Researcher: The target is a metalloendopeptidase from Ixodidae, with this sequence: MQRKRSRTEYARALSVRYQKVTCSCAGSRSLDQGRLFEGDIILPDRQKRLIREAMEQIEAVSCLRFVNRTTERDYVYIDRNDTCGSYVGRKGGRQPLSLGLGCMQIGSVMHELLHVVGFHHEHSRSDRDEYIDVFLDNVQRGREHNFNKMRPFEHRLLSPFDMDSIMLYGSEFFARAPGLFTLLAKDGSRLEAVFNKKRISDSDIRRIRMLYRC

The starting minibinder is: RIIDPNYFIIELSNGFVFSLKRDSEEDKKILKDLRKKYSELLDKFKDIDSDKDMFKIVDEEFADYVKENYLQ

All structures and binding effects here are predicted, not measured.

What is the net effect of D47E on binding?

Modeller: Essentially none is predicted, so the starting design remains the baseline. Neither aspartate nor the longer glutamate makes a lasting target contact from this binder loop, which probably explains the tolerance.

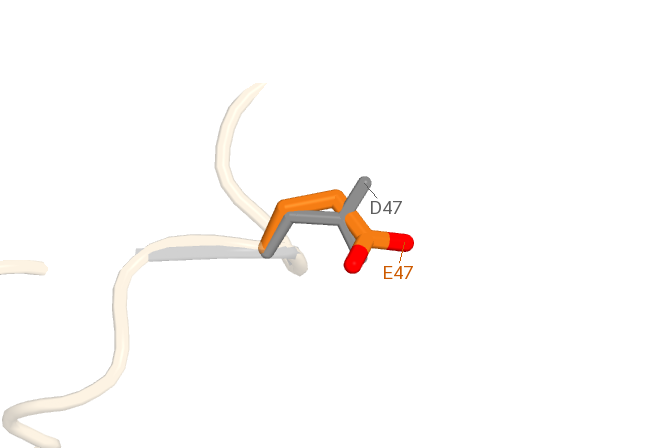
D47E, with the old side chain gray and the new one orange; target residues, blue in the close-ups, are too distant to appear here. In every panel, a dashed line is a polar contact in that particular model; the discussion ignores those that don't recur across predictions.

Researcher: What's F55W likely to do to binding?

Modeller: Likely diminish it greatly. Phe55, in the binder's second helix, rests against the target's Arg46, Gln47 and Met104. The mutant has no reliable bound position, but tryptophan's double ring may be too large for that space.

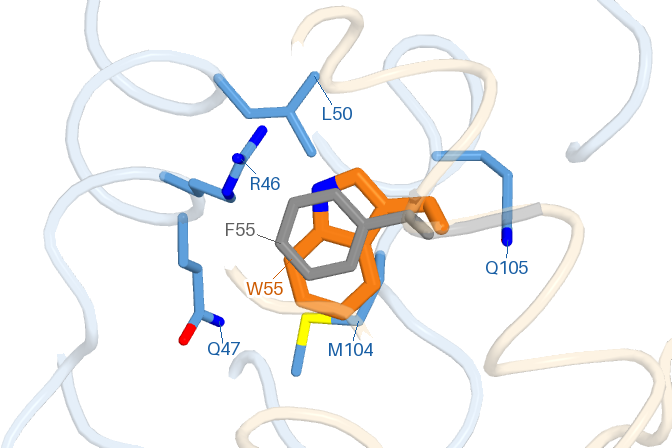
F55W overlaid on the baseline pose, with target Arg46, Gln47, Leu50, Met104 and Gln105.

Researcher: Up, down, or flat: binding after Y7S?

Modeller: Far down, by prediction. Tyr7, on the binder's first strand, lies against target Arg143. How the mutant sits is uncertain, though serine would remove the broad face that arginine can lean on.

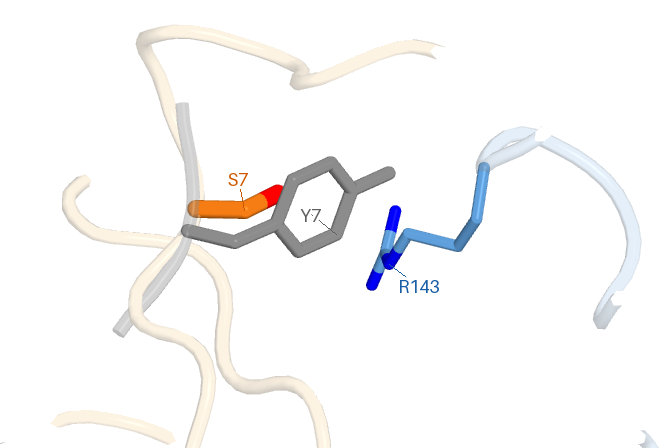
Y7S overlaid on the baseline pose, beside target Arg143.

Researcher: Should F62Y be considered a downgrade from the baseline?

Modeller: Yes, a large predicted downgrade. Phe62, in the binder's second helix, meets target Leu101. The mutant cannot be placed with confidence; burying a hydroxyl in that nonpolar contact could be costly.

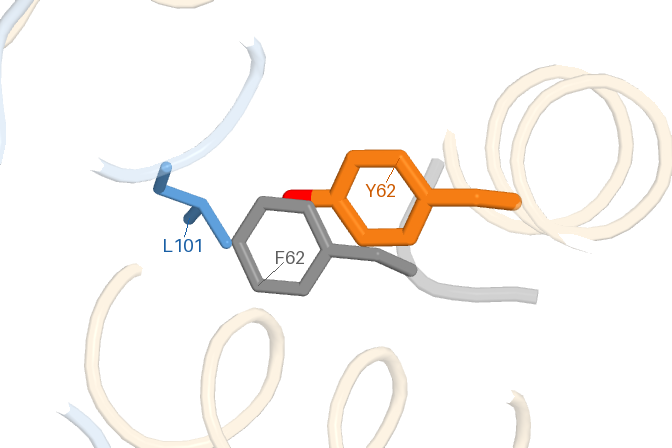
F62Y beside target Leu101.

Researcher: Does F16I hurt binding?

Modeller: Yes, it is expected to hurt badly. Phe16, on the binder's second strand, covers target Ala177 and Pro178. No dependable complex emerges with isoleucine, perhaps because a flat ring fits against proline better than a branched chain does.

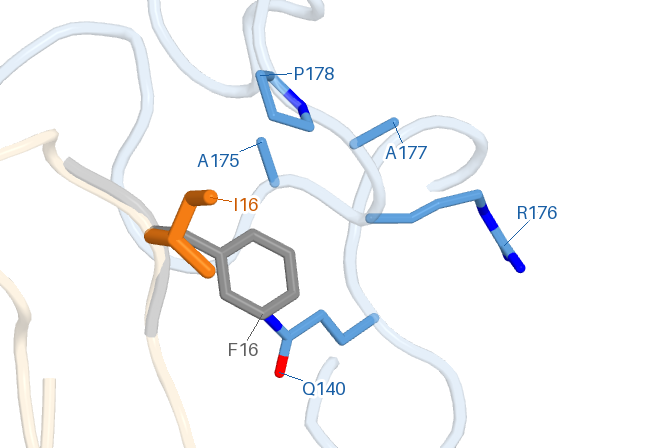
F16I on the baseline pose, near target Ala175, Arg176, Ala177 and Pro178.

Researcher: Would R35E count as an affinity-maturing edit?

Modeller: No, predicted affinity stays about flat, and the edit is not kept. Arg35, in the binder's first helix, touches target Leu101 and hydrogen-bonds to the backbone of target Asn81. Glutamate keeps only the packing. A new salt bridge between binder Asp4 and target Arg143 may offset the loss.

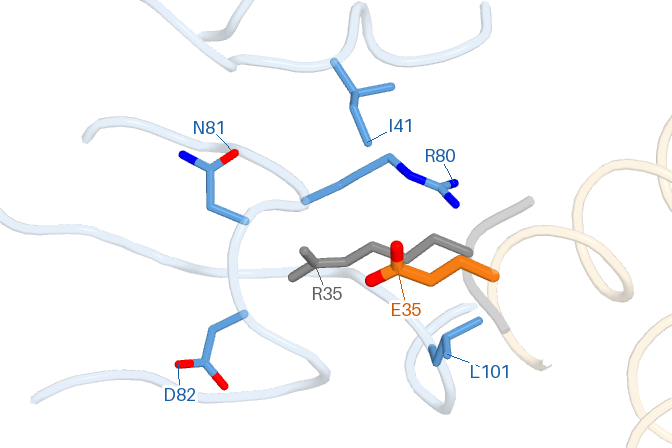
R35E with target Arg80, Asn81, Asp82 and Leu101.

Researcher: What is the net effect of altering the baseline with L34Q?

Modeller: A large net loss in computed binding. Leu34, in the binder's first helix, only grazes target Leu101, and the mutant's placement is unresolved, so contacts explain little. The leucine may support the binder's own fold.

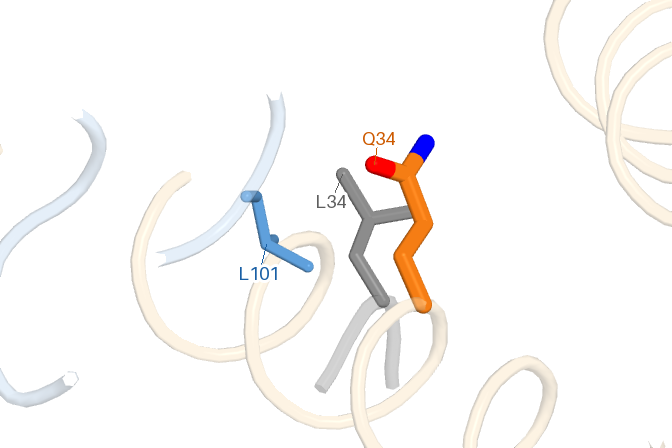
L34Q on the baseline pose, near target Leu101.

Researcher: What's E11D likely to do?

Modeller: Likely weaken binding sharply. Glu11, on the binder's first strand, lies against target Phe195. The mutant has no trustworthy pose, but since the charge is unchanged, aspartate's shorter reach is a plausible cause.

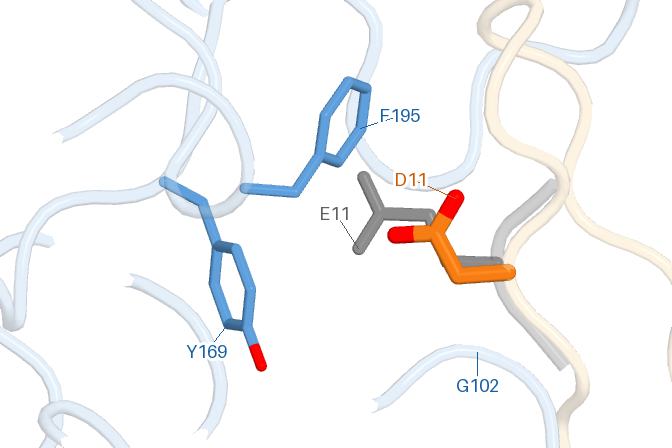
E11D on the baseline pose, with target Gly102, Tyr169 and Phe195.

Researcher: Is binding up, down, or flat after R1Y?

Modeller: Steeply down in the prediction. The backbone of binder Arg1 hydrogen-bonds to target Ser86, Glu112 and Tyr169. Tyrosine could in principle do the same, so those bonds don't explain why the mutant lacks a convincing bound arrangement.

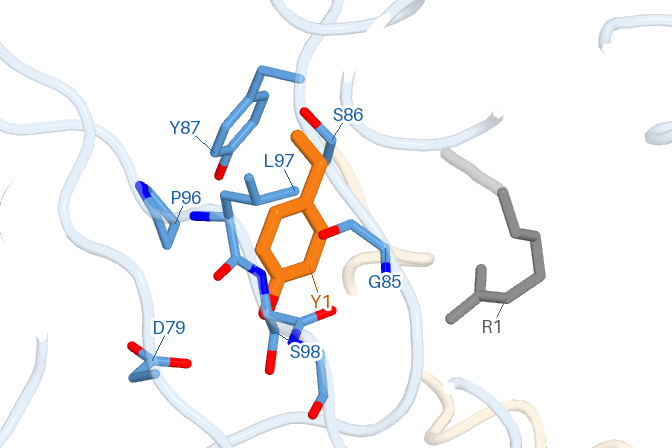
R1Y on the baseline pose, with target Gly85, Ser86, Tyr87 and Pro96.

Researcher: Is the F55D mutant a downgrade?

Modeller: Yes, a severe one as modelled, with no clear docking position. Aspartate could in principle pair with target Arg46, but it gives up the ring that also meets target Gln47 and Met104. Together with F55W, this suggests that both size and nonpolar character matter here.

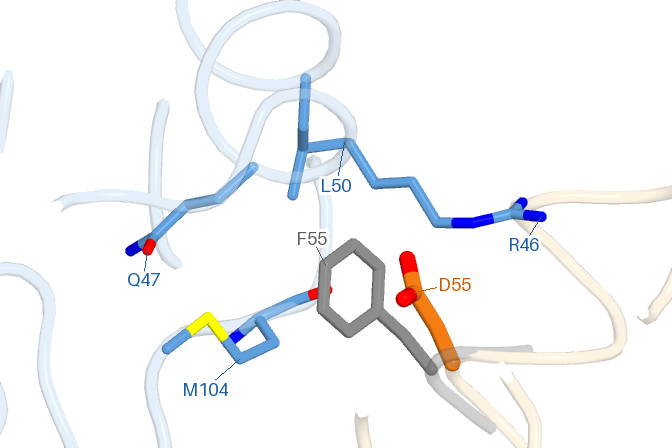
F55D on the baseline pose, among target Arg46, Gln47, Leu50 and Met104.

Researcher: Does S19T hurt binding?

Modeller: Yes, predicted binding suffers greatly. Ser19, on the binder's second strand, hydrogen-bonds to target Arg143. Threonine retains a hydroxyl, so its extra methyl may crowd the site, although the mutant's geometry is too uncertain to tell.

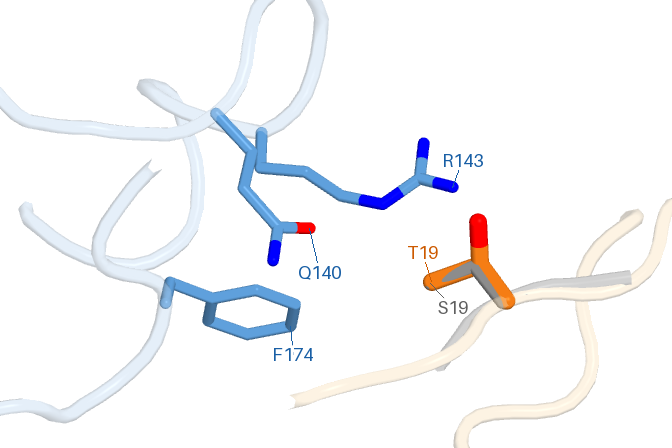
S19T on the baseline pose, with target Gln140, Arg143 and Phe174.

Researcher: Would Y7L mature affinity?

Modeller: No, it erodes predicted affinity heavily and leaves the binding mode in doubt. Leucine is larger and more hydrophobic than serine, yet also fares poorly. The contact with target Arg143 may need an aromatic face.

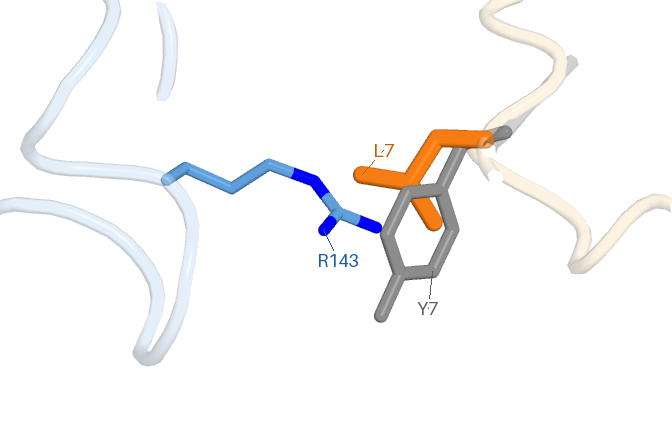
Y7L on the baseline pose, next to target Arg143.

Researcher: What net effect does I48Q have?

Modeller: A net loss in predicted binding, so the baseline is still the starting design. Either residue in this binder loop hydrogen-bonds through its backbone to target Arg46. Elsewhere, the binder's first two residues gain contacts, but its Lys52 loses a salt bridge to target Glu53, which may contribute to the decline.

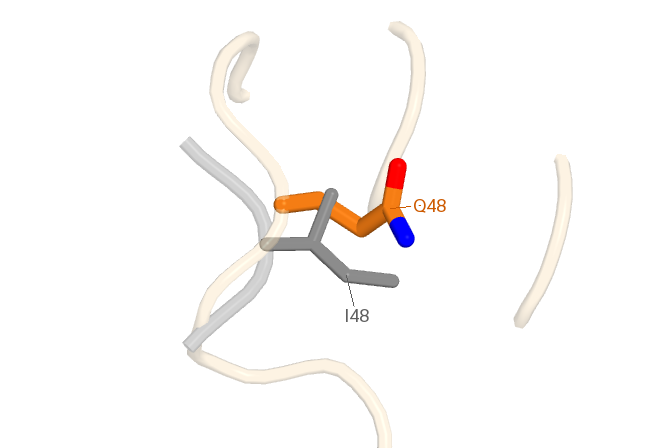
I48Q, with no target residue near enough to draw.

Researcher: What's F8A likely to do to binding?

Modeller: Likely enhance it, and this mutant becomes the baseline. On the binder's first strand, alanine touches target Asp82 as phenylalanine does. Binder Arg1 gains packing on target Phe174, while binder Ser13 meets target Phe195 and forms a backbone hydrogen bond to target Asn196. The binder's Ile10, Glu11 and Arg35 lose their respective contacts with target Thr83, Phe195 and Asn81. Removing a bulky ring beside an acidic residue may let the interface settle better.

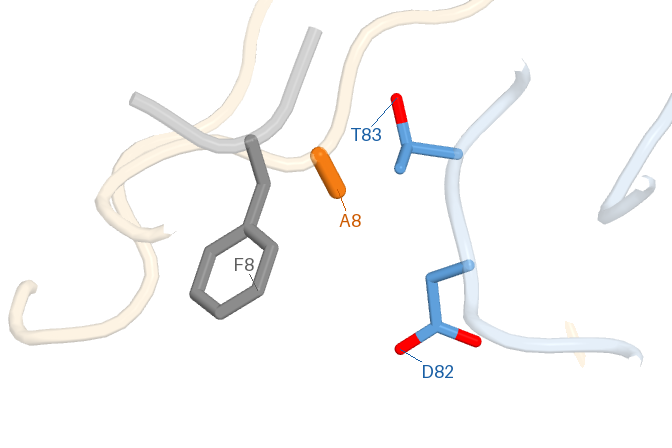
F8A with target Asp82 and Thr83.

Researcher: Up, down, or flat: R1Y on this new baseline?

Modeller: Predicted binding is again far down. Here the side chain of binder Arg1 hydrogen-bonds to the backbone of target Cys84. Tyrosine bonds there through its own backbone instead and adds packing on target Phe173, but loses backbone bonds to target His111 and His115. Despite some new packing elsewhere, binder Ser13 and Asn14 also lose hydrogen bonds to target Asn196 and Glu172. Extra packing seems a poor substitute for these polar contacts.

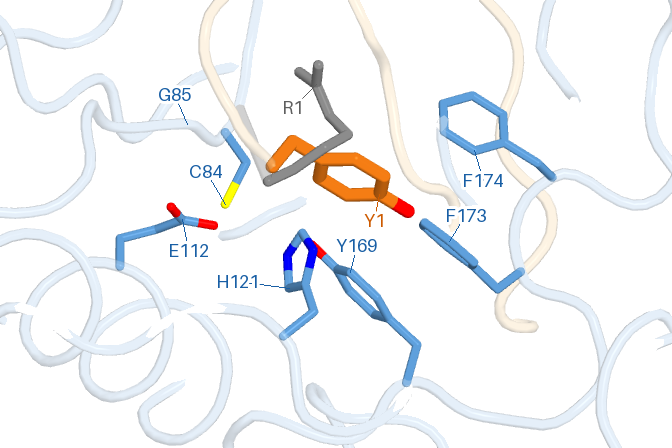
R1Y among target Cys84, Glu112, Tyr169, Phe173 and Phe174.

Researcher: Should we regard V17E as a downgrade?

Modeller: Yes, a major one is predicted. Val17, on the binder's second strand, nestles against target Phe173 and Phe174 while its backbone bonds to target Gln140. The mutant finds no well-defined fit, possibly because a carboxylate is poorly suited to that aromatic patch.

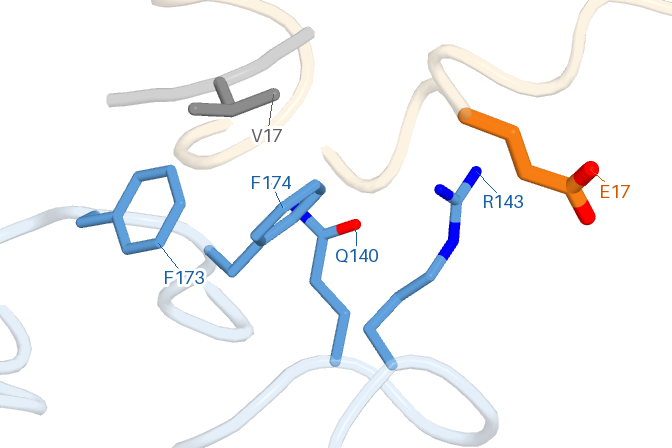
V17E on the baseline pose, with target Gln140, Arg143, Phe173 and Phe174.

Researcher: Does I9D hurt binding?

Modeller: No, it is predicted to help, and it joins F8A in the baseline. Ile9, on the binder's first strand, offers only a backbone hydrogen bond to target Thr83. Aspartate keeps that, forms a salt bridge with target Arg143 and touches target Phe174. Binder Ser19 also gains a hydrogen bond to target Gln140. Charge pairing probably drives the gain.

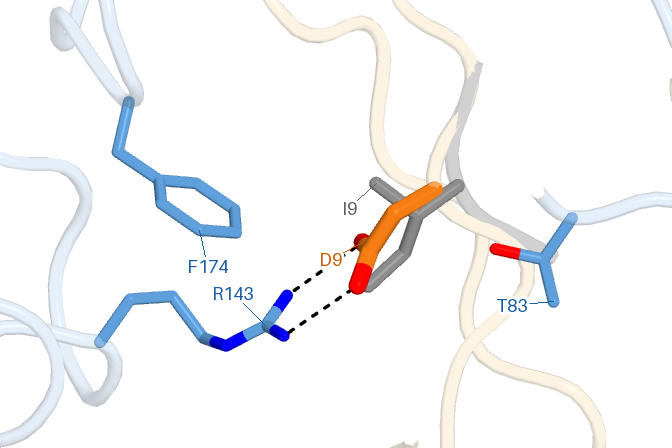
I9D with target Thr83, Arg143 and Phe174.

Researcher: Would Y7F be considered affinity-maturing?

Modeller: No, computed affinity stays roughly flat, so the binder keeps Tyr7. Phenylalanine preserves the packing against target Arg143. Alongside serine and leucine on the earlier baseline, this suggests that the ring matters and the hydroxyl is dispensable.

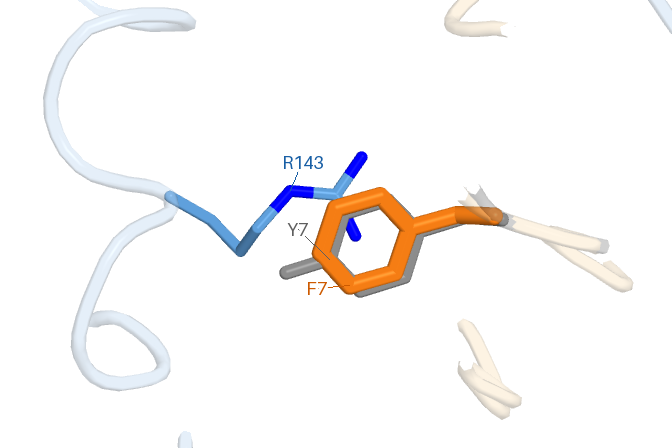
Y7F beside target Arg143.

Researcher: Which design is best overall?

Modeller: F8A+I9D, which is predicted to bind far better than the start and has a confidently modelled interface: RIIDPNYADIELSNGFVFSLKRDSEEDKKILKDLRKKYSELLDKFKDIDSDKDMFKIVDEEFADYVKENYLQ

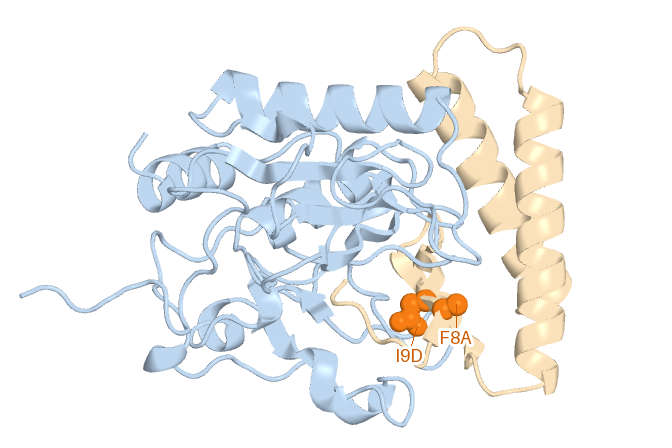
The whole final complex, with the target pale blue, the binder pale orange and the F8A+I9D side chains as orange spheres.

Researcher: What does this target want from a binder?

Modeller: The predictions favor surrounding target Arg143 with an aromatic ring at binder position 7, aspartate at 9 and serine at 19, while keeping position 8 small. On the binder's second strand, they favor Phe16 against target Ala177 and Pro178, and nonpolar Val17 against target Phe173 and Phe174. In its second helix, Phe55 suits the patch at target Arg46, Gln47 and Met104, and Phe62 suits target Leu101. They also favor retaining the binder's Arg1, Glu11, Leu34 and Ile48, whereas positions 35 and 47 tolerate glutamate.

They argue against tyrosine at binder position 1, removing the rings at 7 and 16, and putting acids at 17 or 55. Even conservative edits need caution, since E11D, S19T, F55W and F62Y each carry a large predicted cost.